# A minibinder against Dopa 4,5-dioxygenase

Our target was Dopa 4,5-dioxygenase from Agaricomycetes, with this sequence: MAPQTDLEDVINSEIKEWHFHIYFHQNNAEELQAALELRDAVLRLRRDGAFVAVPLFRVNTGPQGPHPVGSYEIWVPSTSFASVYSYLCQNRGNLSIFVHPLTKEERKDHEIRNAWMGPSFPLDLTEVAVTRPEVPLQYPSLSTSVISE

We began with this 93-residue minibinder: SKEARKALALLYRIQNLFQDEIEKAKSLDKAFEGIEKVLKKVEKEKLSKSEKKLVKKVKKVVKKARKKAKKTGSEKVYLDLAMALDDIELDIN

Backbone model:
């Protein structure tokens, strides 16, 4: 399949939100500690204005949905992607991070449109819908100033 | 410390329970009803001094978020609540 080069289609297909999933083996105390310290560091940097990165409340202490180990999710608007990626690649230590966009094609987002920092994990894709009727923005009010919305 | 660890563990549990209530609710009012029920149940547990202090802080931020929800009708209050809970987490000793 040829890459899309129609400017209007490319602009209209722009990814608006990204999820970063930080993985840790929940029964390994050192990994759990490192994962929670990284989460704390992200929260401090957000508070200090370094970037927009909103960790969801939930810290999974075991498998959840497609995630085979402990994990937490950081929601990142496209305007902060480069800053968050740059920080995480330098500060993740030995933790694996799974990055995917949010589109209507949820399974492709996890399976094909992903990136890994560090070793990858086998995801349970049976837990992930093939498509969704709407793009599931986590905090739509954060992107209300975007004209294409 | 051990007291800080207990408070942090309770905060993580509270955050998970709040998220569950928000995801299942069909309105802001129903979400906050569920959130306050979670807090009421947690208050009835045998809590340490640090855990009781945490719950008091959480109650204050929930009350503030609920007032803003009534005033604005906006789901932005969920983000406000999440950020306030994150600040509480950062301040735990």
């Amino acid at each position: 399949m040829a890459p899309q080069t129609d400017l209007e289609d490319v602009i209209n297909s722009e990814i608006k939100e990204w999820h970063f999933h930080i993985y840790f083996h929940q029964n390994n105390a050192e990994e759990l500690q490192a994962a929670l310290e990284l989460r704390d560091a992200v929260l401090r940097l957000r508070r200090d204005g370094a970037f927009v990165a909103v960790p969801l409340f939930r810290v999974n202490t075991g498998p959840q949905g497609p995630h085979p180990v402990g994990s937490y999710e950081i929601w990142v608007p496209s305007t902060s992607f480069a800053s968050v990626y740059s920080y995480l690649c330098q500060n993740r230590g030995n933790l694996s991070i799974f990055v995917h966009p949010l589109t209507k094609e949820e399974r492709k987002d996890h399976e094909i449109r992903n990136a890994w920092m560090g070793p990858s994990f086998p995801l349970d894709l049976t837990e992930v819908a093939v498509t969704r009727p709407e793009v599931p923005l986590q905090y739509p009010s954060l992107s209300t100033s975007v004209i294409s919305e | 410390s051990k007291e800080a660890r207990k408070a942090l563990a309770l905060l993580y549990r509270i955050q998970n329970l709040f998220q569950d209530e928000i995801e299942k609710a069909k309105s802001l009012d129903k979400a906050f009803e569920g959130i306050e029920k979670v807090l009421k149940k947690v208050e009835k547990e045998k809590l340490s001094k640090s855990e009781k202090k945490l719950v008091k802080k959480v109650k204050k931020v929930v009350k503030k978020a609920r007032k803003k929800a009534k005033k604005t009708g906006s789901e932005k209050v969920y983000l406000d609540l999440a950020m306030a809970l994150d600040d509480i987490e950062l301040d735990i000793n």

Let me show you the site. The binder's helix 1 lay against a target loop carrying Phe57 and Arg58. Its helix 4 ran from the target's Tyr139 and Val54 to a target helix, where Leu43 sat among Arg39, Asp40, Arg44, Arg46 and Arg47.

Every structure and outcome here was computed, with no assay behind it. Each candidate was compared with the parent sequence, meaning the best design up to that point. Mutations always belonged to the binder, and the partners I name for them belonged to the target.

## The target's loop and arginine-rich helix

The first candidate combined Asp20Lys, Ala82Tyr and Glu89Ala. Asp20 had formed a salt bridge with Arg58, Ala82 had rested on Phe57, and Glu89 had paired with Arg39 while lying near Asp40. Predicted binding went down, and the model gave no reliable arrangement of the complex. Removing acids beside arginines may have hurt, as may crowding Phe57 with a tyrosine.

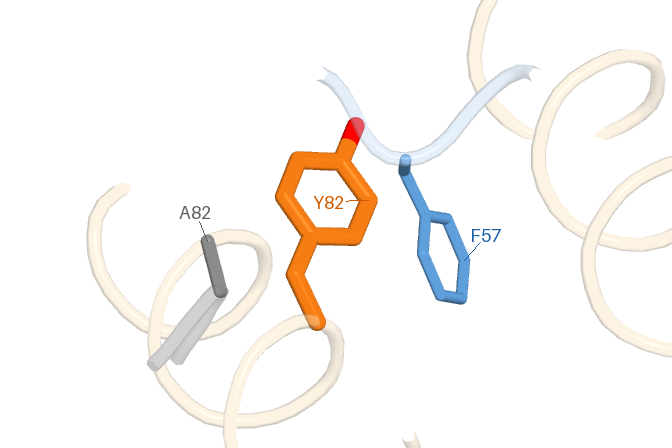
Ala82Tyr beside the target's Phe57, with the old side chain gray, the new one orange and target residues blue. Each close-up shows one of several predicted models, with close polar atoms joined by dashes; the text counts only contacts that most of the models share.

Next came Asn16Asp and Asp86Asn. Asn16 had touched Arg58 and hydrogen-bonded to the backbone of Val59, while Asp86 had lain against Leu43 and paired with Arg46. Predicted binding was stronger than for the parent sequence, so both mutations were carried forward. Asp16 gained a salt bridge with Arg58, and Asn86 hydrogen-bonded to Arg46 and the backbone of Pro55. Unlike a carboxylate, an amide can donate a hydrogen bond to a backbone carbonyl, which may have helped, though neither mutation was tested alone.

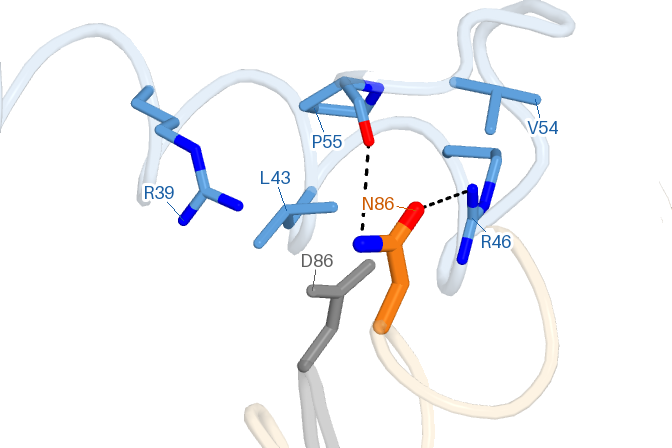
Asp86Asn with the target's Arg39, Leu43, Arg46, Val54 and Pro55.

Then we had Leu90Met and Asp91Glu. Leu90 had nestled among Leu43, Arg44 and Arg47, whereas Asp91 had no lasting partner. With these mutations, the complex was predicted to form far less readily, and the binder could not be placed with confidence. Perhaps flexible methionine filled that niche less well than branched leucine.

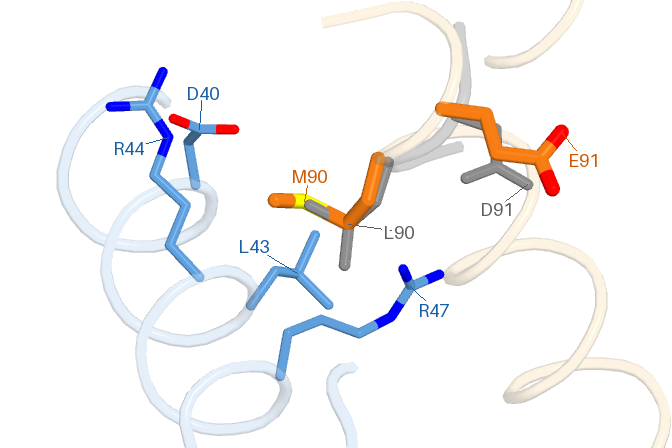
Leu90Met and Asp91Glu near the target's Asp40, Leu43, Arg44 and Arg47.

## Along the binder's helix 4

The fourth candidate carried Lys76Arg, Leu79Arg and Ala82Thr. Lys76 had touched Gln138, Tyr139 and Pro140, hydrogen-bonding to the Gln138 backbone. Leu79 had sat among Val54, Trp75, Tyr139 and Leu142, and Ala82 against Phe57. These mutations left a much weaker predicted binder, with no dependable placement. Putting arginine's charge into the hydrophobic pocket around position 79 was a plausible cause.

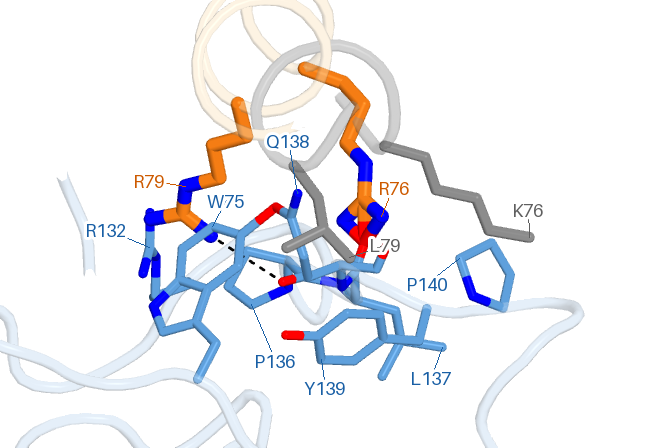
Leu79Arg and Lys76Arg with the target's Trp75, Arg132 and Pro136 through Pro140.

Now take Asp80Glu, Asp87Ser and Leu90Tyr. Asp80 had hydrogen-bonded to Tyr139, Asp87 had paired with Arg46, and Leu90 had occupied its niche by Leu43. For predicted binding, this combination was highly detrimental, and the docking became uncertain. Serine could not supply a salt bridge, and tyrosine may have been too bulky for the niche.

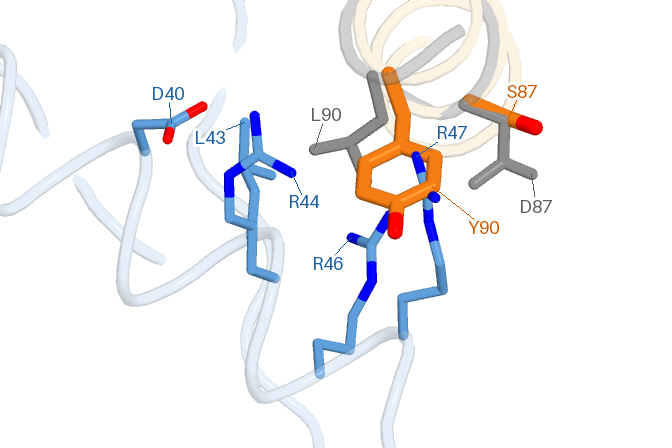
Leu90Tyr and Asp87Ser laid onto the earlier design's pose, near the target's Leu43, Arg44, Arg46 and Arg47.

Another candidate joined Asp16Glu, Glu89Ala and Leu90Arg. The two acids had paired with Arg58 and Arg39 respectively, and Leu90 had touched Leu43, Arg44 and Arg47. This variant was expected to fall far short of the parent sequence. No trustworthy complex emerged, but I would suspect electrostatics, since it removed an acid and added an arginine opposite an already positive helix.

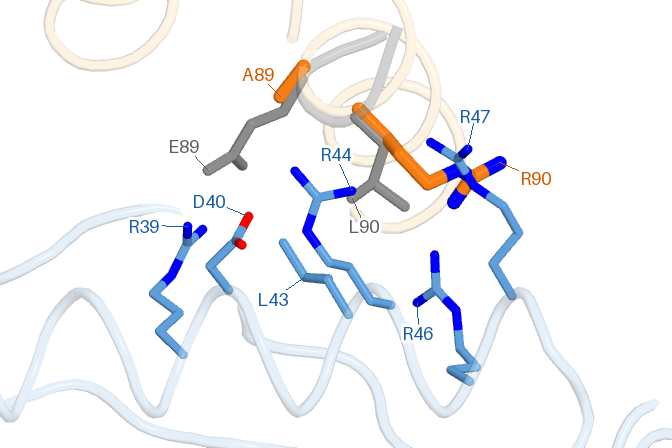
Leu90Arg and Glu89Ala laid onto the earlier design's pose, near the target's Arg39, Asp40, Leu43, Arg44 and Arg47.

What about Leu79Phe with Leu81Val? Leu79 had filled the pocket by Trp75 and Tyr139, and Leu81 had leaned on Phe57. The direction of predicted binding was downward. Phe79 reached Val52 but lost Tyr139, the shorter Val81 no longer held Phe57, and the binder's Leu85 also let go of that ring. Apparently, staying hydrophobic was not enough when the shapes changed.

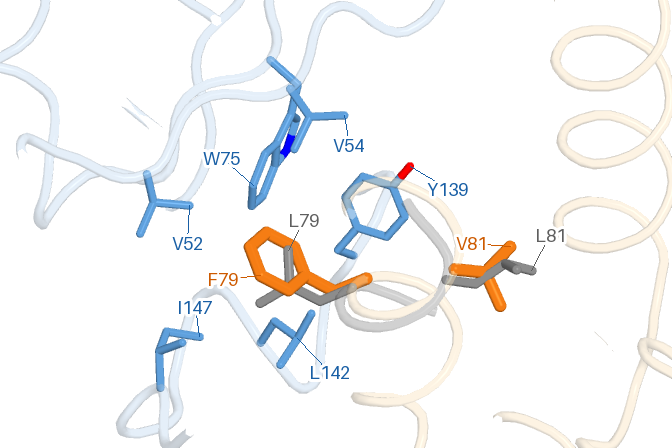
Leu79Phe and Leu81Val, with the old binder laid onto the new pose, near the target's Val52, Val54, Trp75, Tyr139 and Leu142.

The same leucines changed in Leu79Tyr and Leu81Lys, together with Asn86Gln. Beyond their hydrophobic contacts, this involved Asn86's hydrogen bonds to Arg46 and Pro55. Computed binding strength was far below that of the parent sequence, and the binder found no convincing position. Lysine probably suited Phe57 poorly, while glutamine's extra length could have misplaced the amide.

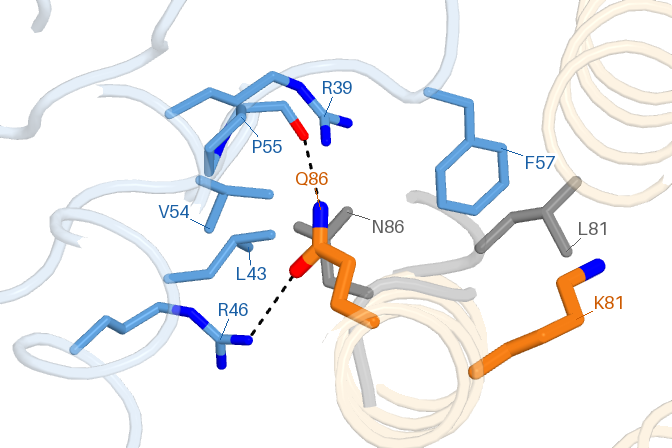
Asn86Gln and Leu81Lys with the target's Leu43, Arg46, Pro55 and Phe57.

## The edges of the interface

The ninth candidate brought Asp16Gln, Lys76His and Asn93Glu. Asp16 had paired with Arg58, Lys76 had lain along Gln138 to Pro140, and the terminal Asn93 had hydrogen-bonded to Asp40. The complex was predicted to form much more readily, and this became the parent sequence. Gln16 still touched Arg58, without the salt bridge, and His76 rested on Tyr139. Glu93 paired with Arg44 despite the nearby negative Asp40, while the binder's Asp91 picked up Arg47. Better charge pairing along that target helix may have contributed, but the credit could not be divided.

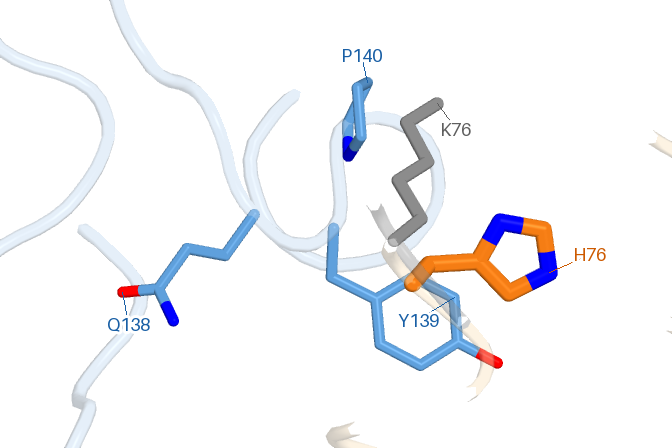
Lys76His beside the target's Gln138, Tyr139 and Pro140.

Then came Glu75Asp, Glu89Lys and Glu93Gly. Glu75 had only grazed Gln138, Glu89 had paired with Arg39 and touched Leu43, and Glu93 had paired with Arg44. The mutations made a far weaker binder in the prediction. Asp75 still grazed Gln138, Lys89 formed a salt bridge with Asp40, and Gly93 had no stable partner. Pairing with Asp40 seemingly could not make up for abandoning the arginines.

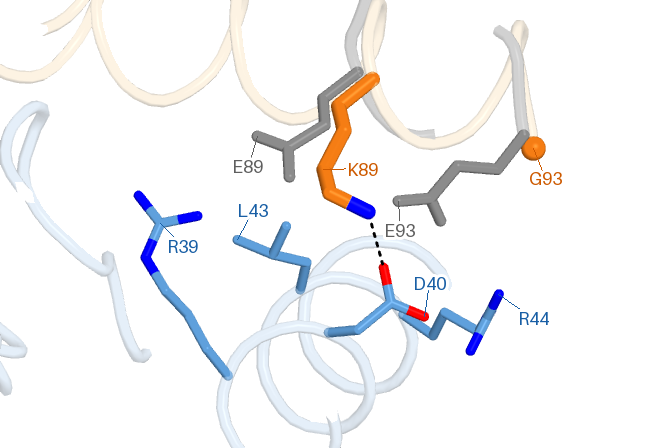
Glu89Lys and Glu93Gly with the target's Arg39, Asp40, Leu43 and Arg44.

## Around the target's Phe57 and Tyr139

On helix 1, we had Gln15Ile and Glu23Lys. Gln15 had lain against Phe57, and Glu23 had paired with Arg58. The computed effect on binding was strongly unfavorable. The binder shifted, neither new residue kept a partner, and its Gln16, Gln19 and Asp20 all lost Arg58. Repulsion between Lys23 and that arginine may have pushed the helix away.

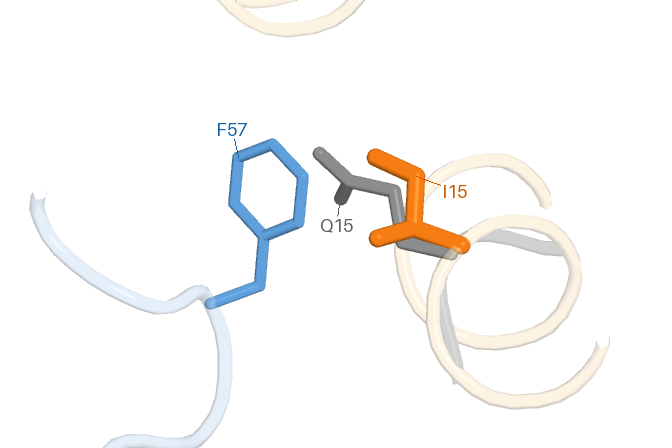
Gln15Ile beside the target's Phe57, with the old binder laid onto the new pose.

The next candidate paired Leu81Phe with Asn86Leu. Leu81 had touched Phe57, while Asn86 had touched Leu43 and hydrogen-bonded to the Pro55 backbone. It was expected to trail the parent sequence by a wide margin. Leu86 contacted Leu43 and Phe57, but its side chain could not make the hydrogen bond. Phe81 lost Phe57, as did the binder's Ile22. The added hydrophobic bulk likely cost more in fit than it returned.

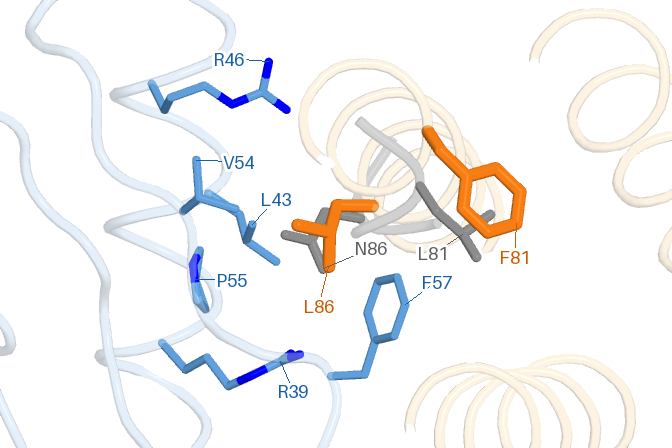
Asn86Leu and Leu81Phe with the target's Leu43, Arg46, Pro55 and Phe57.

Consider Gln19Gly, Asn86Tyr and Asp91Tyr. Gln19 had spanned Phe57 and Arg58, Asn86 had held the Pro55 backbone, and Asp91 had paired with Arg47. Predicted binding dropped steeply, leaving the binder's position unresolved. Glycine removed a contacting side chain and tends to destabilize helices, while the tyrosines replaced compact polar groups, so any of these could have mattered.

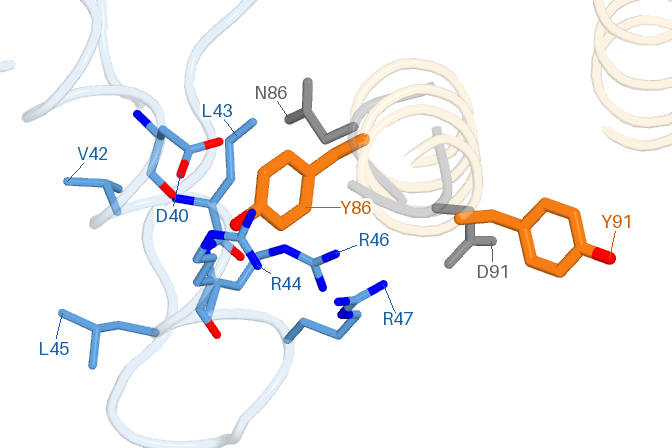
Asn86Tyr and Asp91Tyr laid onto the earlier design's pose, near the target's Asp40 and Val42 through Arg47.

Another set was Lys68Arg, Leu79Phe and Asp80Asn. Lys68, on helix 3, had brushed Tyr139, and Asp80 had hydrogen-bonded to it. Leu79 had touched Val54, Trp75, Gln138 and Tyr139. Modelled binding was much weaker than for the parent sequence. Phe79 kept only Trp75 and Gln138, and all the mutated positions lost Tyr139, as did the binder's His76. As before, phenylalanine seemed an awkward fit beside that tyrosine.

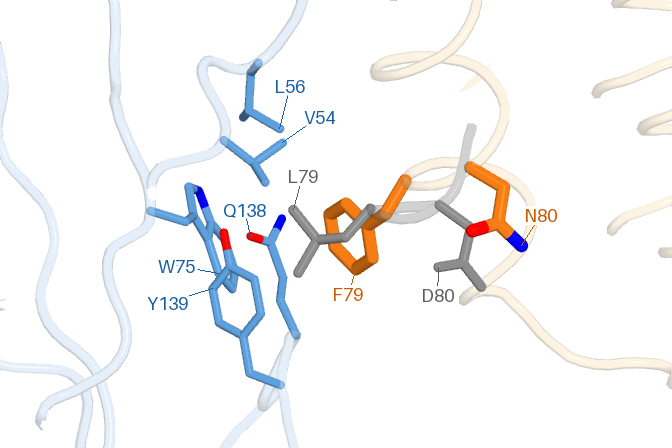
Leu79Phe and Asp80Asn with the target's Val54, Leu56, Trp75, Gln138 and Tyr139.

Now take Gln16Asp, Glu75Ala and Tyr78Ile. Gln16 had rested on Arg58, while Glu75 and Tyr78 had made only glancing contact with Gln138 and Phe57 respectively. The complex was predicted to form more readily, and these mutations were kept. Asp16 regained its salt bridge, Ala75 met Leu142, and Ile78 touched both Phe57 and Tyr139. The binder shifted, bringing its Phe18 onto Phe57, its Ile22 onto Tyr139 and its His76 into a hydrogen bond with Glu17. Its Leu79 lost Val54, and its His76 and Asp80 gave up their earlier contacts with Tyr139. Smaller nonpolar side chains may have allowed a snugger fit, though the restored charge could also have helped.

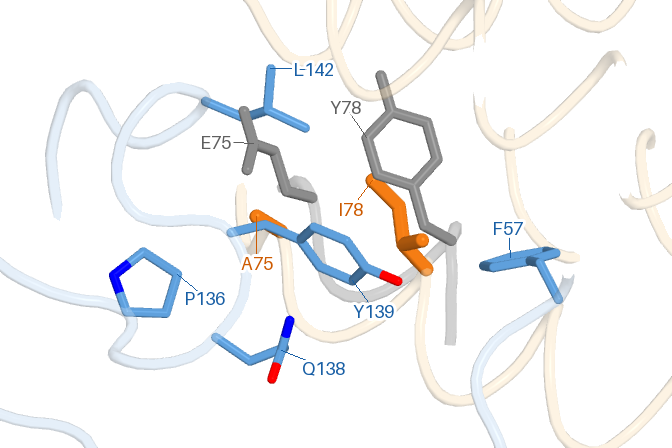
Glu75Ala and Tyr78Ile with the target's Phe57, Pro136, Gln138, Tyr139 and Leu142.

## The whole interface

That candidate was the overall best, with a confidently modelled interface and predicted binding far above that of the starting design. Its sequence was: SKEARKALALLYRIQDLFQDEIEKAKSLDKAFEGIEKVLKKVEKEKLSKSEKKLVKKVKKVVKKARKKAKKTGSAHVILDLAMALNDIELDIE

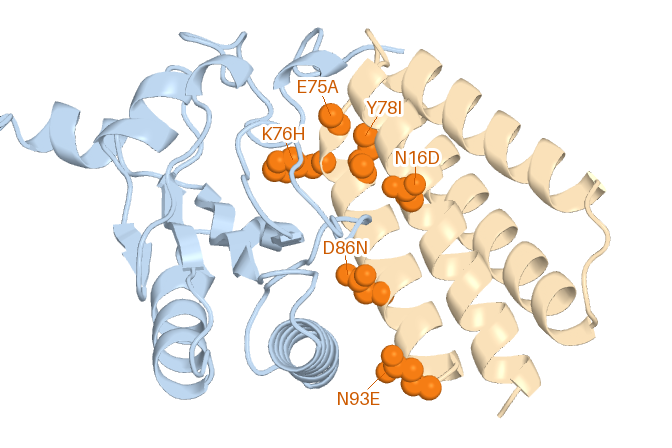
The final complex, with the target pale blue, the binder pale orange and side chains that differ from the start as orange spheres.

So what did this target want? Mutations always came in groups, so these were inferences. The predictions favored a nonpolar cradle for the target's Phe57, built from the binder's Phe18, Ile22, Ile78, Leu81, Ala82 and Leu85 and flanked by its Gln15 and Gln19. They favored leucine at binder position 79, against Trp75 and Tyr139, and at 90, against Leu43. Nearby, a small Ala75 and a hydrogen-bonding His76 fitted the edge. At 86, they favored asparagine, a short amide that reached the target's Pro55 backbone.

Around that core, they favored acids facing the target's arginines: binder Asp20 and Glu23 for Arg58, Asp87 for Arg46, Glu89 for Arg39, Asp91 for Arg47 and Glu93 for Arg44. Position 16 accommodated either aspartate or glutamine. The things to avoid, by these predictions, were positive charges opposite those arginines, charged or aromatic replacements for the interface leucines, and bulkier side chains at binder positions 82 and 86.